User: The target is a coiled coil domain-containing protein from Gammaproteobacteria: MDNKDAFEKKHEAKIEEMKAEIDRLKAKAKQSEAESEIKYEEKINELEALKDDAENKLEEVKKSSKDAWSDVSKGLESATESLSTALKSASQQFKK

The starting binder is a nanobody: EVQLVESGGGVVQPGGSLRLSCAASGFTSSITSMYWYRQAAGIERELIARIGLLGGTDYVDSVKGRFTISRDNSENTMYLQMNSLRAEDTGLYYCAKPGLNPAPGRVKLIWGQGTLVTVSS

The two are predicted to dock like this:
Amino acid sequence: MDNKDAFEKKHEAKIEEMKAEIDRLKAKAKQSEAESEIKYEEKINELEALKDDAENKLEEVKKSSKDAWSDVSKGLESATESLSTALKSASQQFKK
Amino acid sequence: EVQLVESGGGVVQPGGSLRLSCAASGFTSSITSMYWYRQAAGIERELIARIGLLGGTDYVDSVKGRFTISRDNSENTMYLQMNSLRAEDTGLYYCAKPGLNPAPGRVKLIWGQGTLVTVSS
Repeated sequence: MDNKDAFEKKHEAKIEEMKAEIDRLKAKAKQSEAESEIKYEEKINELEALKDDAENKLEEVKKSSKDAWSDVSKGLESATESLSTALKSASQQFKK
Repeated sequence: EVQLVESGGGVVQPGGSLRLSCAASGFTSSITSMYWYRQAAGIERELIARIGLLGGTDYVDSVKGRFTISRDNSENTMYLQMNSLRAEDTGLYYCAKPGLNPAPGRVKLIWGQGTLVTVSS
């Protein structure tokens, strides 16, 4: 497995794990539907937007050549880190 | 990046109906809240309908009972069914959704280009 391939698989797996966590938070938001729906919904909307960005960046890396993928790899790393950070914040908020 | 394209606007008589569509496209699509706004001449853009990512809907009083927002998640398309149209409904109709937020905790809306609805006799 070359460096590009390993990088793709690593980030793809991270994104899949974070998708599952978003789905868990959606289920929790449904339990809170009456009073807090808009607040939880706005946070989940943010997570979905960050997930979309990470998935788009992963496709850019996949489409890039083995000689040029490093130029786009920073975007994917940044996007997955942003999503991870937002997920941690959201999980803490939803526990309250 | 996600792009939004509205369609379905046109010229109708008072009492008529139109169905607007908003297609979301991009490398991946996700289920978020989505919104319809309208802008009449000389008036700021106004939120008129919302459909939540969990399925709830909300409308401003001026369109309640006449407009219905809906979504087809399998086609990444949102609709606005507009019935009993009035001259005051004339304007440019925009769809919007939450987009990339460079800072956590902030919502940034992504907008379509708009579709024109003219209600005239």

Where does it sit on the target?

Reply: It lies against a helical surface rich in acidic residues. Its CDR1 loop runs from target Glu41 to Lys63, CDR2 covers the patch from target Ala29 to Asn45, and CDR3 touches target Asn45 and Asp53. Numbering is sequential along each chain, without an antibody scheme. All structures and binding outcomes here are computed, not measured.

User: Judge the first round's binder variant, Lys97Tyr: does binding drop?

Reply: Yes, predicted binding drops. Lys97 in CDR3 only grazes target Asp52, yet the tyrosine variant has no reliable pose. A positive charge may be useful near this acidic surface. The starting design remains the current lead.

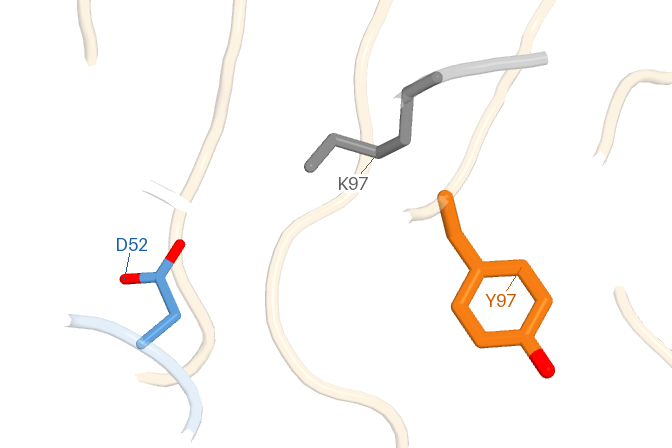
Lys97Tyr near target Asp52, with the old side chain gray, the new one orange and target residues blue. Throughout, dashed lines are the polar contacts of just the one model drawn; some don't hold up in repeat predictions, and the text doesn't count them.

User: Do Ser30Leu and Arg50Leu together disrupt association with the target?

Reply: Yes, modelled association is disrupted, so neither is kept. Ser30 in CDR1 rests against target Glu48 and hydrogen-bonds to Asp52, while Arg50 in CDR2 forms a salt bridge with target Glu41. Leucine can make neither polar interaction, which may be why the variant cannot be placed with confidence. Either mutation could be responsible.

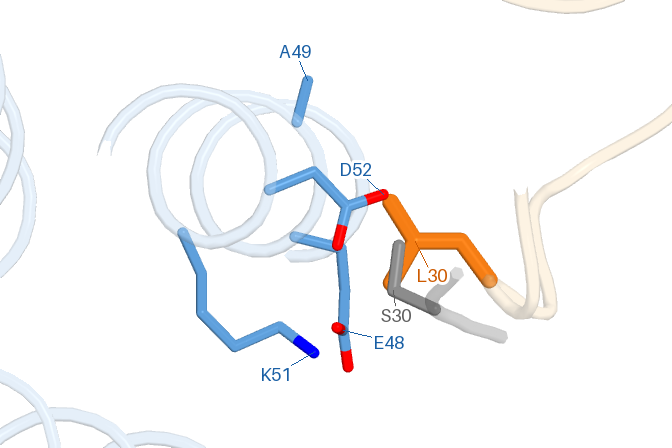
Ser30Leu beside target Glu48, Ala49, Lys51 and Asp52.

User: Can Leu54Lys with Lys97Ile be regarded as beneficial?

Reply: No, the pair is predicted to be detrimental and is dropped. Leu54 in CDR2 nestles against target Ala29, Lys30 and Glu37, whereas the variant's placement is uncertain. Adding a positive charge beside target Lys30 could hurt, as could removing one from binder position 97.

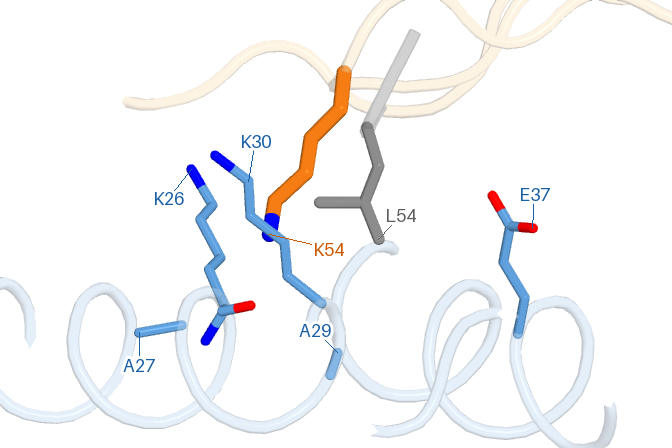
Leu54Lys, laid onto the earlier design's pose, near target Ala29, Lys30 and Glu37.

User: Does Leu54Asp alone improve binding?

Reply: No, it makes computed binding worse, and the current lead stays. No dependable pose emerges. Leucine probably suits target Ala29 and the carbon stems of Lys30 and Glu37, while aspartate offers less nonpolar surface and may be repelled by that glutamate.

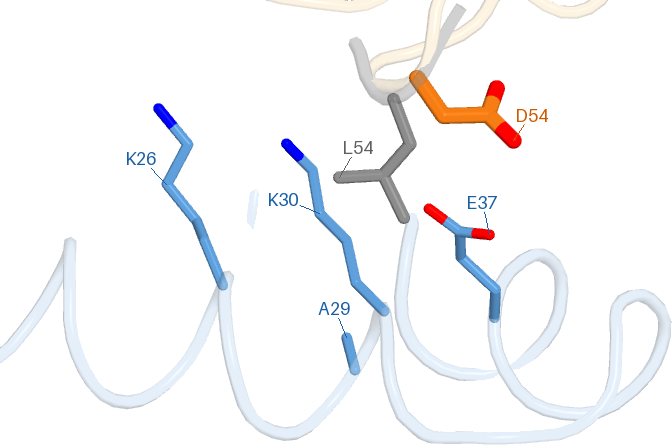
Leu54Asp among target Lys26, Ala29, Lys30 and Glu37.

User: Suppose someone swaps in Arg106Asn. Is that an upgrade?

Reply: No, the prediction is more of a wash, so Arg106 stays. This CDR3 arginine only brushes target Glu46, and asparagine finds no lasting partner. Binder Thr28 also loses its hydrogen bond to target Glu55, at no evident cost.

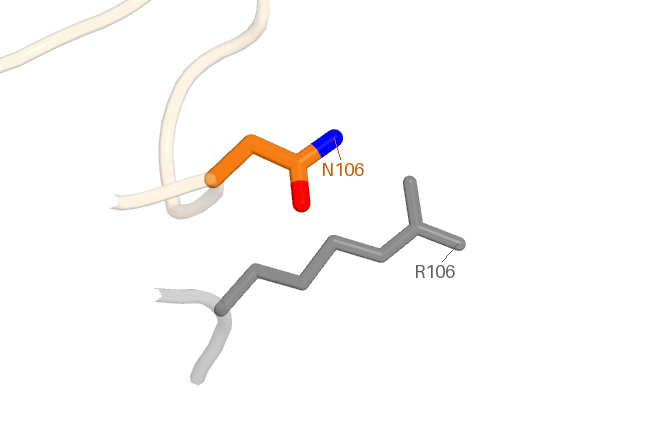
Arg106Asn, with no target residue close enough to be drawn.

User: Judge the variant with Ser30His and Leu54Gln: does binding drop?

Reply: Yes, it is predicted to drop, and both are discarded. There is no trustworthy pose to inspect. Histidine may be too bulky where Ser30 bonds to target Asp52, and glutamine too polar for the patch around target Ala29, but this round cannot separate the two.

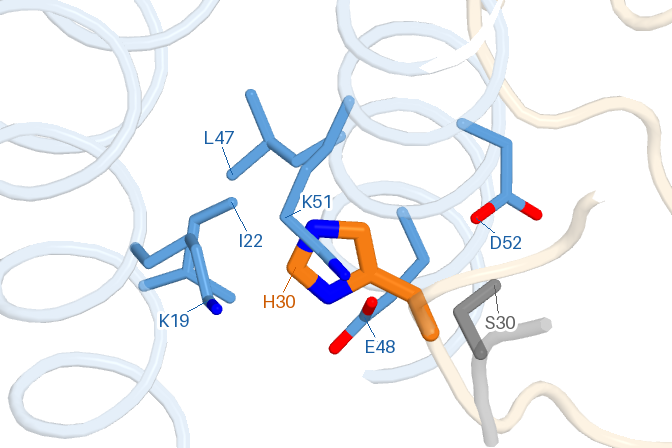
Ser30His, laid onto the earlier design's pose, near target Glu48, Lys51 and Asp52.

User: Does Thr28Arg disrupt association?

Reply: No, modelled association is essentially unaffected, and Thr28 is retained. This CDR1 threonine hydrogen-bonds to target Asp52 and Glu55. Arginine keeps the packing against Glu55 and forms a salt bridge with it, but loses the Asp52 bond and approaches the target's positive Lys19. The gains and costs plausibly cancel.

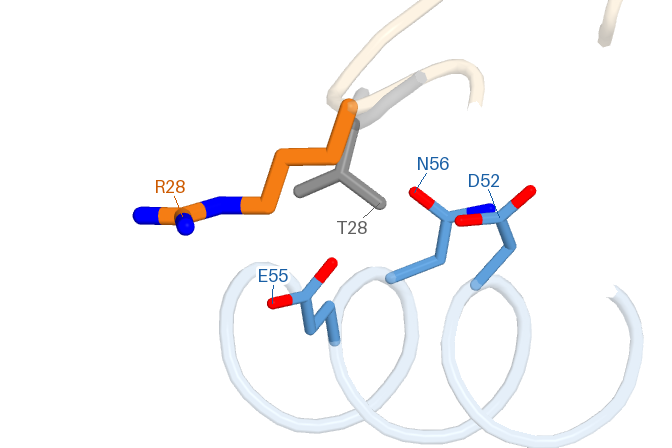
Thr28Arg beside target Asp52, Glu55 and Asn56.

User: Can Leu54Phe with Lys108Ala be regarded as beneficial?

Reply: Yes, the pair is predicted to be beneficial, and this variant becomes the current lead. Phe54 meets target Ala29, Lys30 and Glu37 just as leucine does, though binder Leu53 loses its packing against target Asn45. Binder position 108 has no stable target contact as lysine or alanine. The broader aromatic ring may cover its patch better, but neither mutation can be credited alone.

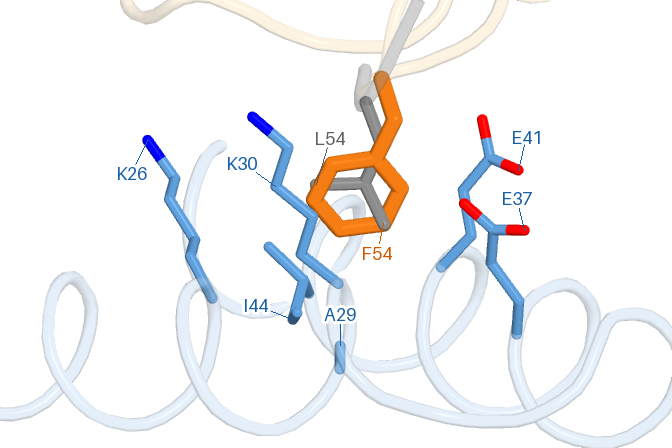
Leu54Phe among target Ala29, Lys30, Glu37 and Glu41.

User: Does Thr28Arg improve binding on this new background?

Reply: No, it is again roughly neutral in the prediction and is left out. Threonine's hydrogen bond to target Glu55 gives way to a salt bridge, but the arginine still sits near target Lys19, whose like charge may offset the benefit.

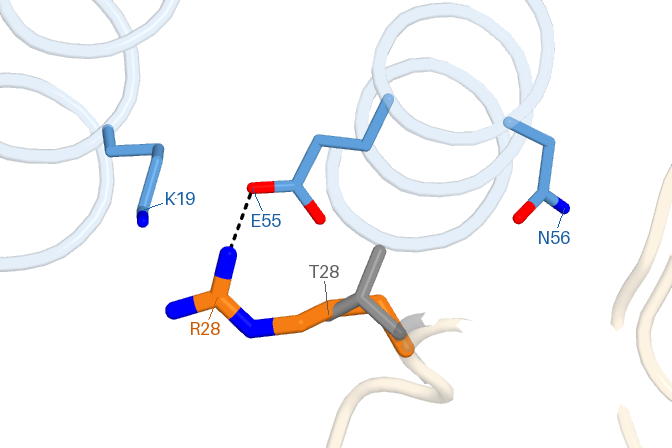
Thr28Arg beside target Lys19, Glu55 and Asn56.

User: Suppose Pro104Thr goes in. Is that an upgrade?

Reply: Yes, a predicted upgrade, and it joins the current lead. Neither residue at this CDR3 position touches the target consistently, and binder Leu100 loses a contact with target Leu50, so the contacts do not explain the gain. Removing proline might let the loop settle differently.

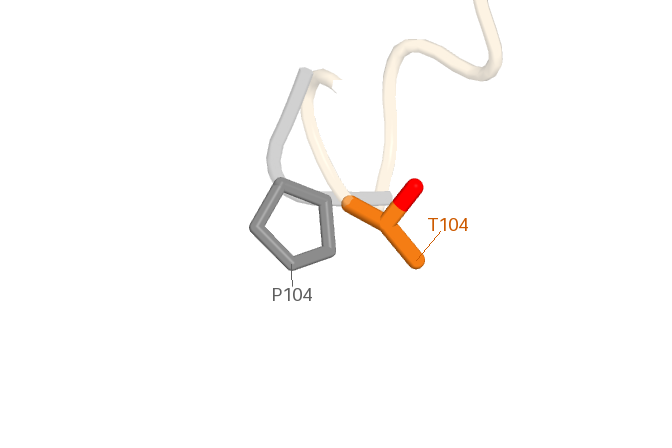
Pro104Thr, with no target residue within drawing range.

User: Judge Phe27Met together with Arg50Lys: does binding drop?

Reply: No, computed binding holds steady, and neither is adopted. In the current lead, Phe27 of CDR1 leans on target Glu55, whereas methionine lies against Asn56 and Glu59. Binder Lys50 preserves the salt bridge to target Glu41. Each replacement keeps its position's general chemistry, which may explain the tolerance.

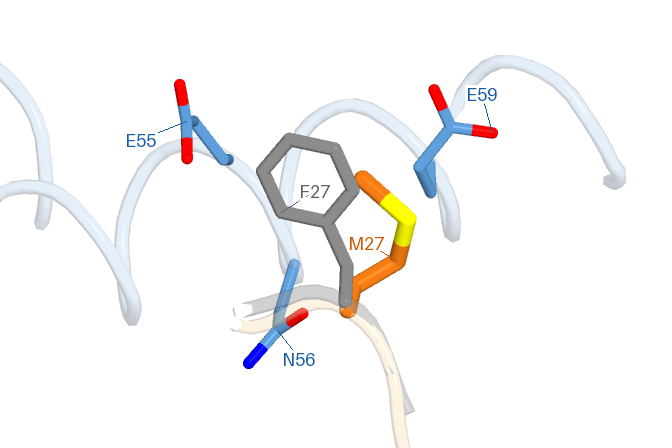
Phe27Met beside target Glu55, Asn56 and Glu59.

User: Does Tyr35Pro disrupt association?

Reply: Yes, predicted association is severely disrupted, so Tyr35 stays. This residue at the end of CDR1 only skims target Asn45, yet the variant has no convincing pose. Proline restricts the backbone and lacks an amide hydrogen, so the likely damage is to the nanobody strand supporting the loop.

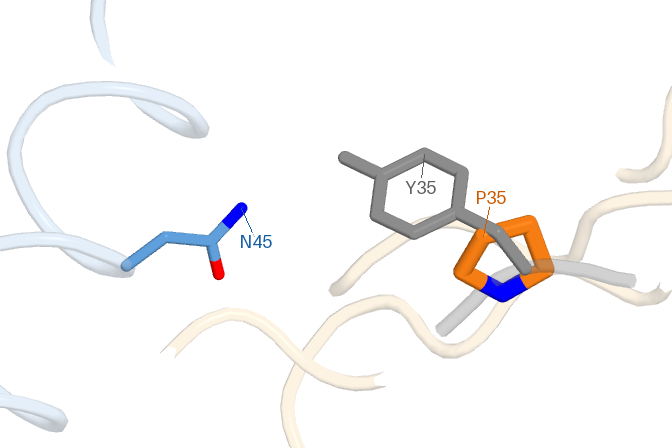
Tyr35Pro near target Asn45.

User: Can Leu100Val be regarded as beneficial?

Reply: Yes, it is beneficial in the prediction and is carried forward. Leu100 in CDR3 contacts target Asp53, while valine meets both Asp53 and Leu50. Binder Thr28 gains packing and a hydrogen bond with target Glu55, plus a backbone hydrogen bond to Asn56, although binder Ser33 loses its bond to target Glu41. The compact, branched side chain may let the loops seat better along the helix.

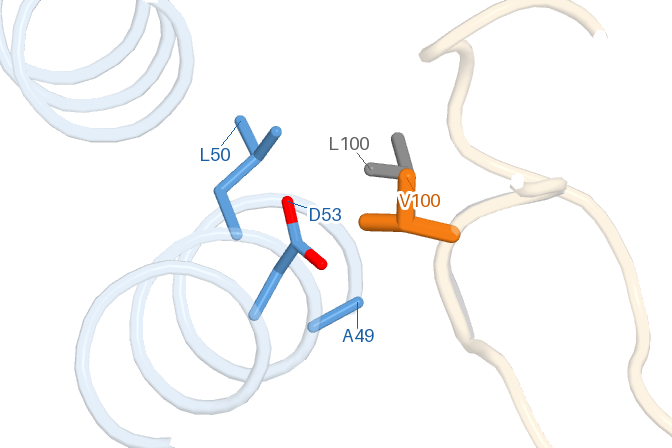
Leu100Val beside target Ala49, Leu50 and Asp53.

User: Does Pro98Asp with Val100Leu improve binding?

Reply: No, it makes modelled binding far worse, and the current lead stands. Pro98 in CDR3 rests on target Asn45, and aspartate keeps that contact and adds a hydrogen bond. Leu100 touches target Ala49 as well as Leu50 and Asp53. However, binder Val107 comes away from target Ala49 and Leu50, and binder Thr28 loses its backbone bond to target Asn56. Undoing the previous round probably explains part of the loss, and trading a rigid proline for a negative charge near an acidic surface may add to it.

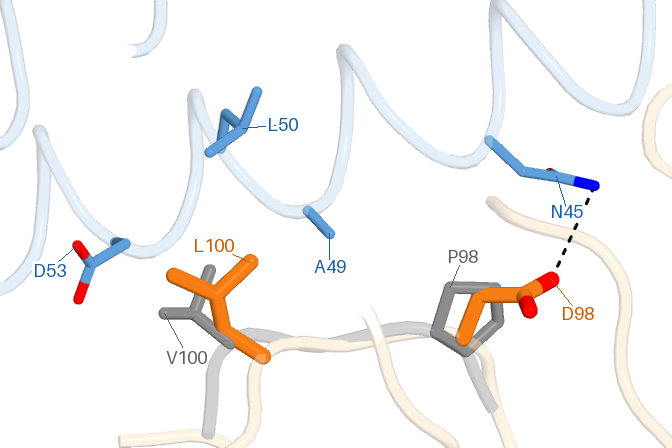
Pro98Asp and Val100Leu near target Asn45, Ala49, Leu50 and Asp53.

User: Suppose someone swaps in Ile31Leu and Gly52Lys. Is that an upgrade?

Reply: No, it is expected to be a wash, and neither is kept. Position 31 in CDR1 hardly reaches target Glu48 with either side chain. In CDR2, Lys52 presses against target Glu41, which glycine only grazes, but binder Arg50 loses its salt bridge there. One contact may simply be replacing another.

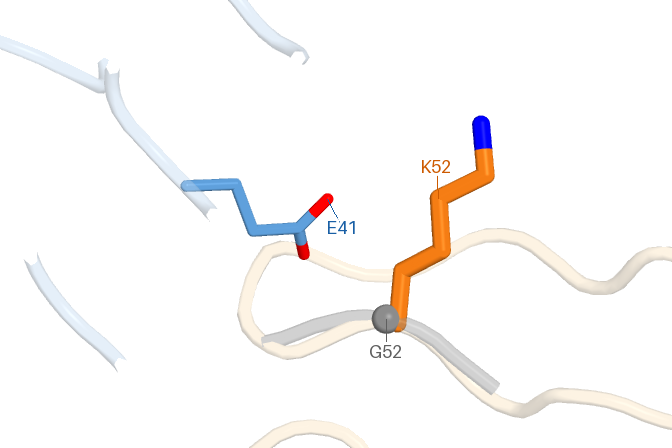
Gly52Lys beside target Glu41.

User: Judge the Phe27Tyr variant: does binding drop?

Reply: No, predicted binding holds steady, and Phe27 remains. Tyrosine keeps phenylalanine's contact with target Glu59 and adds packing and a backbone hydrogen bond with Asn56. These extra contacts bring no clear advantage, suggesting a tolerant position.

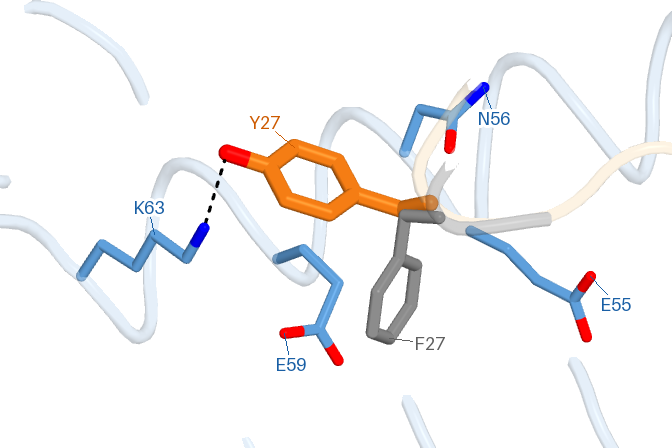
Phe27Tyr near target Glu55, Asn56, Glu59 and Lys63.

User: Does Ser33Thr disrupt association?

Reply: No, computed association is about the same, so Ser33 stays. Threonine preserves this CDR1 residue's side-chain and backbone hydrogen bonds to target Asn45 and adds one to Glu41. Meanwhile, binder Phe54 loses its backbone bond to that glutamate, which looks like an even trade.

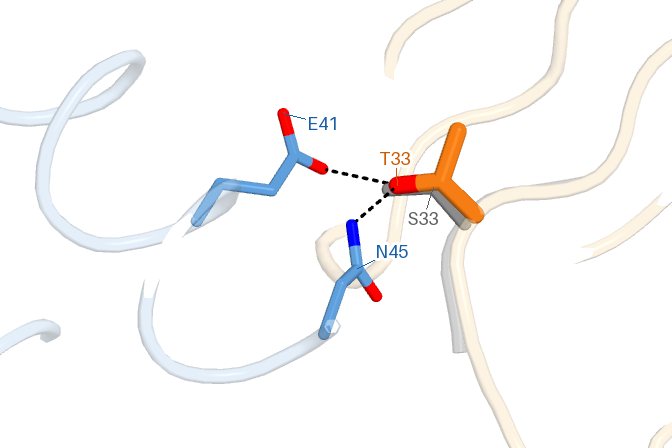
Ser33Thr beside target Glu41 and Asn45.

User: Which design ranks best overall?

Reply: The current lead, carrying Leu54Phe, Leu100Val, Pro104Thr and Lys108Ala. Its predicted binding is far better than the starting design's, although confidence in the modelled interface is moderate.

Its sequence is: EVQLVESGGGVVQPGGSLRLSCAASGFTSSITSMYWYRQAAGIERELIARIGLFGGTDYVDSVKGRFTISRDNSENTMYLQMNSLRAEDTGLYYCAKPGVNPATGRVALIWGQGTLVTVSS

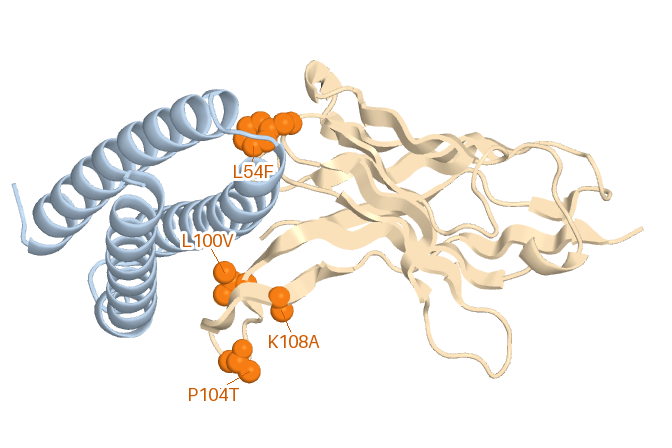
The whole final complex, with the target pale blue, the binder pale orange and side chains that differ from the start as orange spheres.

User: What does this target want from a binder?

Reply: The predictions favor small hydrogen-bonding residues along the polar helix, supported by nonpolar packing. In CDR1, Thr28 bonds to target Glu55 and Asn56, Ser30 to target Glu48, Lys51 and Asp52, and Ser33 to target Asn45. Threonine also serves at position 33, and position 27 accepts phenylalanine or tyrosine against target Glu59.

In CDR2, they favor a large hydrophobic residue at position 54 against target Ala29, Lys30 and Glu37. Binder Leu53 covers target Glu41 and Ile44, and a positive side chain such as Arg50 suits that glutamate. In CDR3, the preferred design has Pro98 on target Asn45, valine rather than leucine at position 100, and Val107 against target Glu46, Ala49 and Leu50.

The predictions disfavor aspartate at binder position 54, tyrosine at 97 and especially proline at 35. Bulky residues at 30, leucine at 50, lysine or glutamine at 54, isoleucine at 97 and aspartate at 98 are also suspect, though each appears only alongside another mutation. Despite the target's acidity, extra positive charge brings no predicted gain where it approaches target Lys19 or comes with the loss of an existing salt bridge.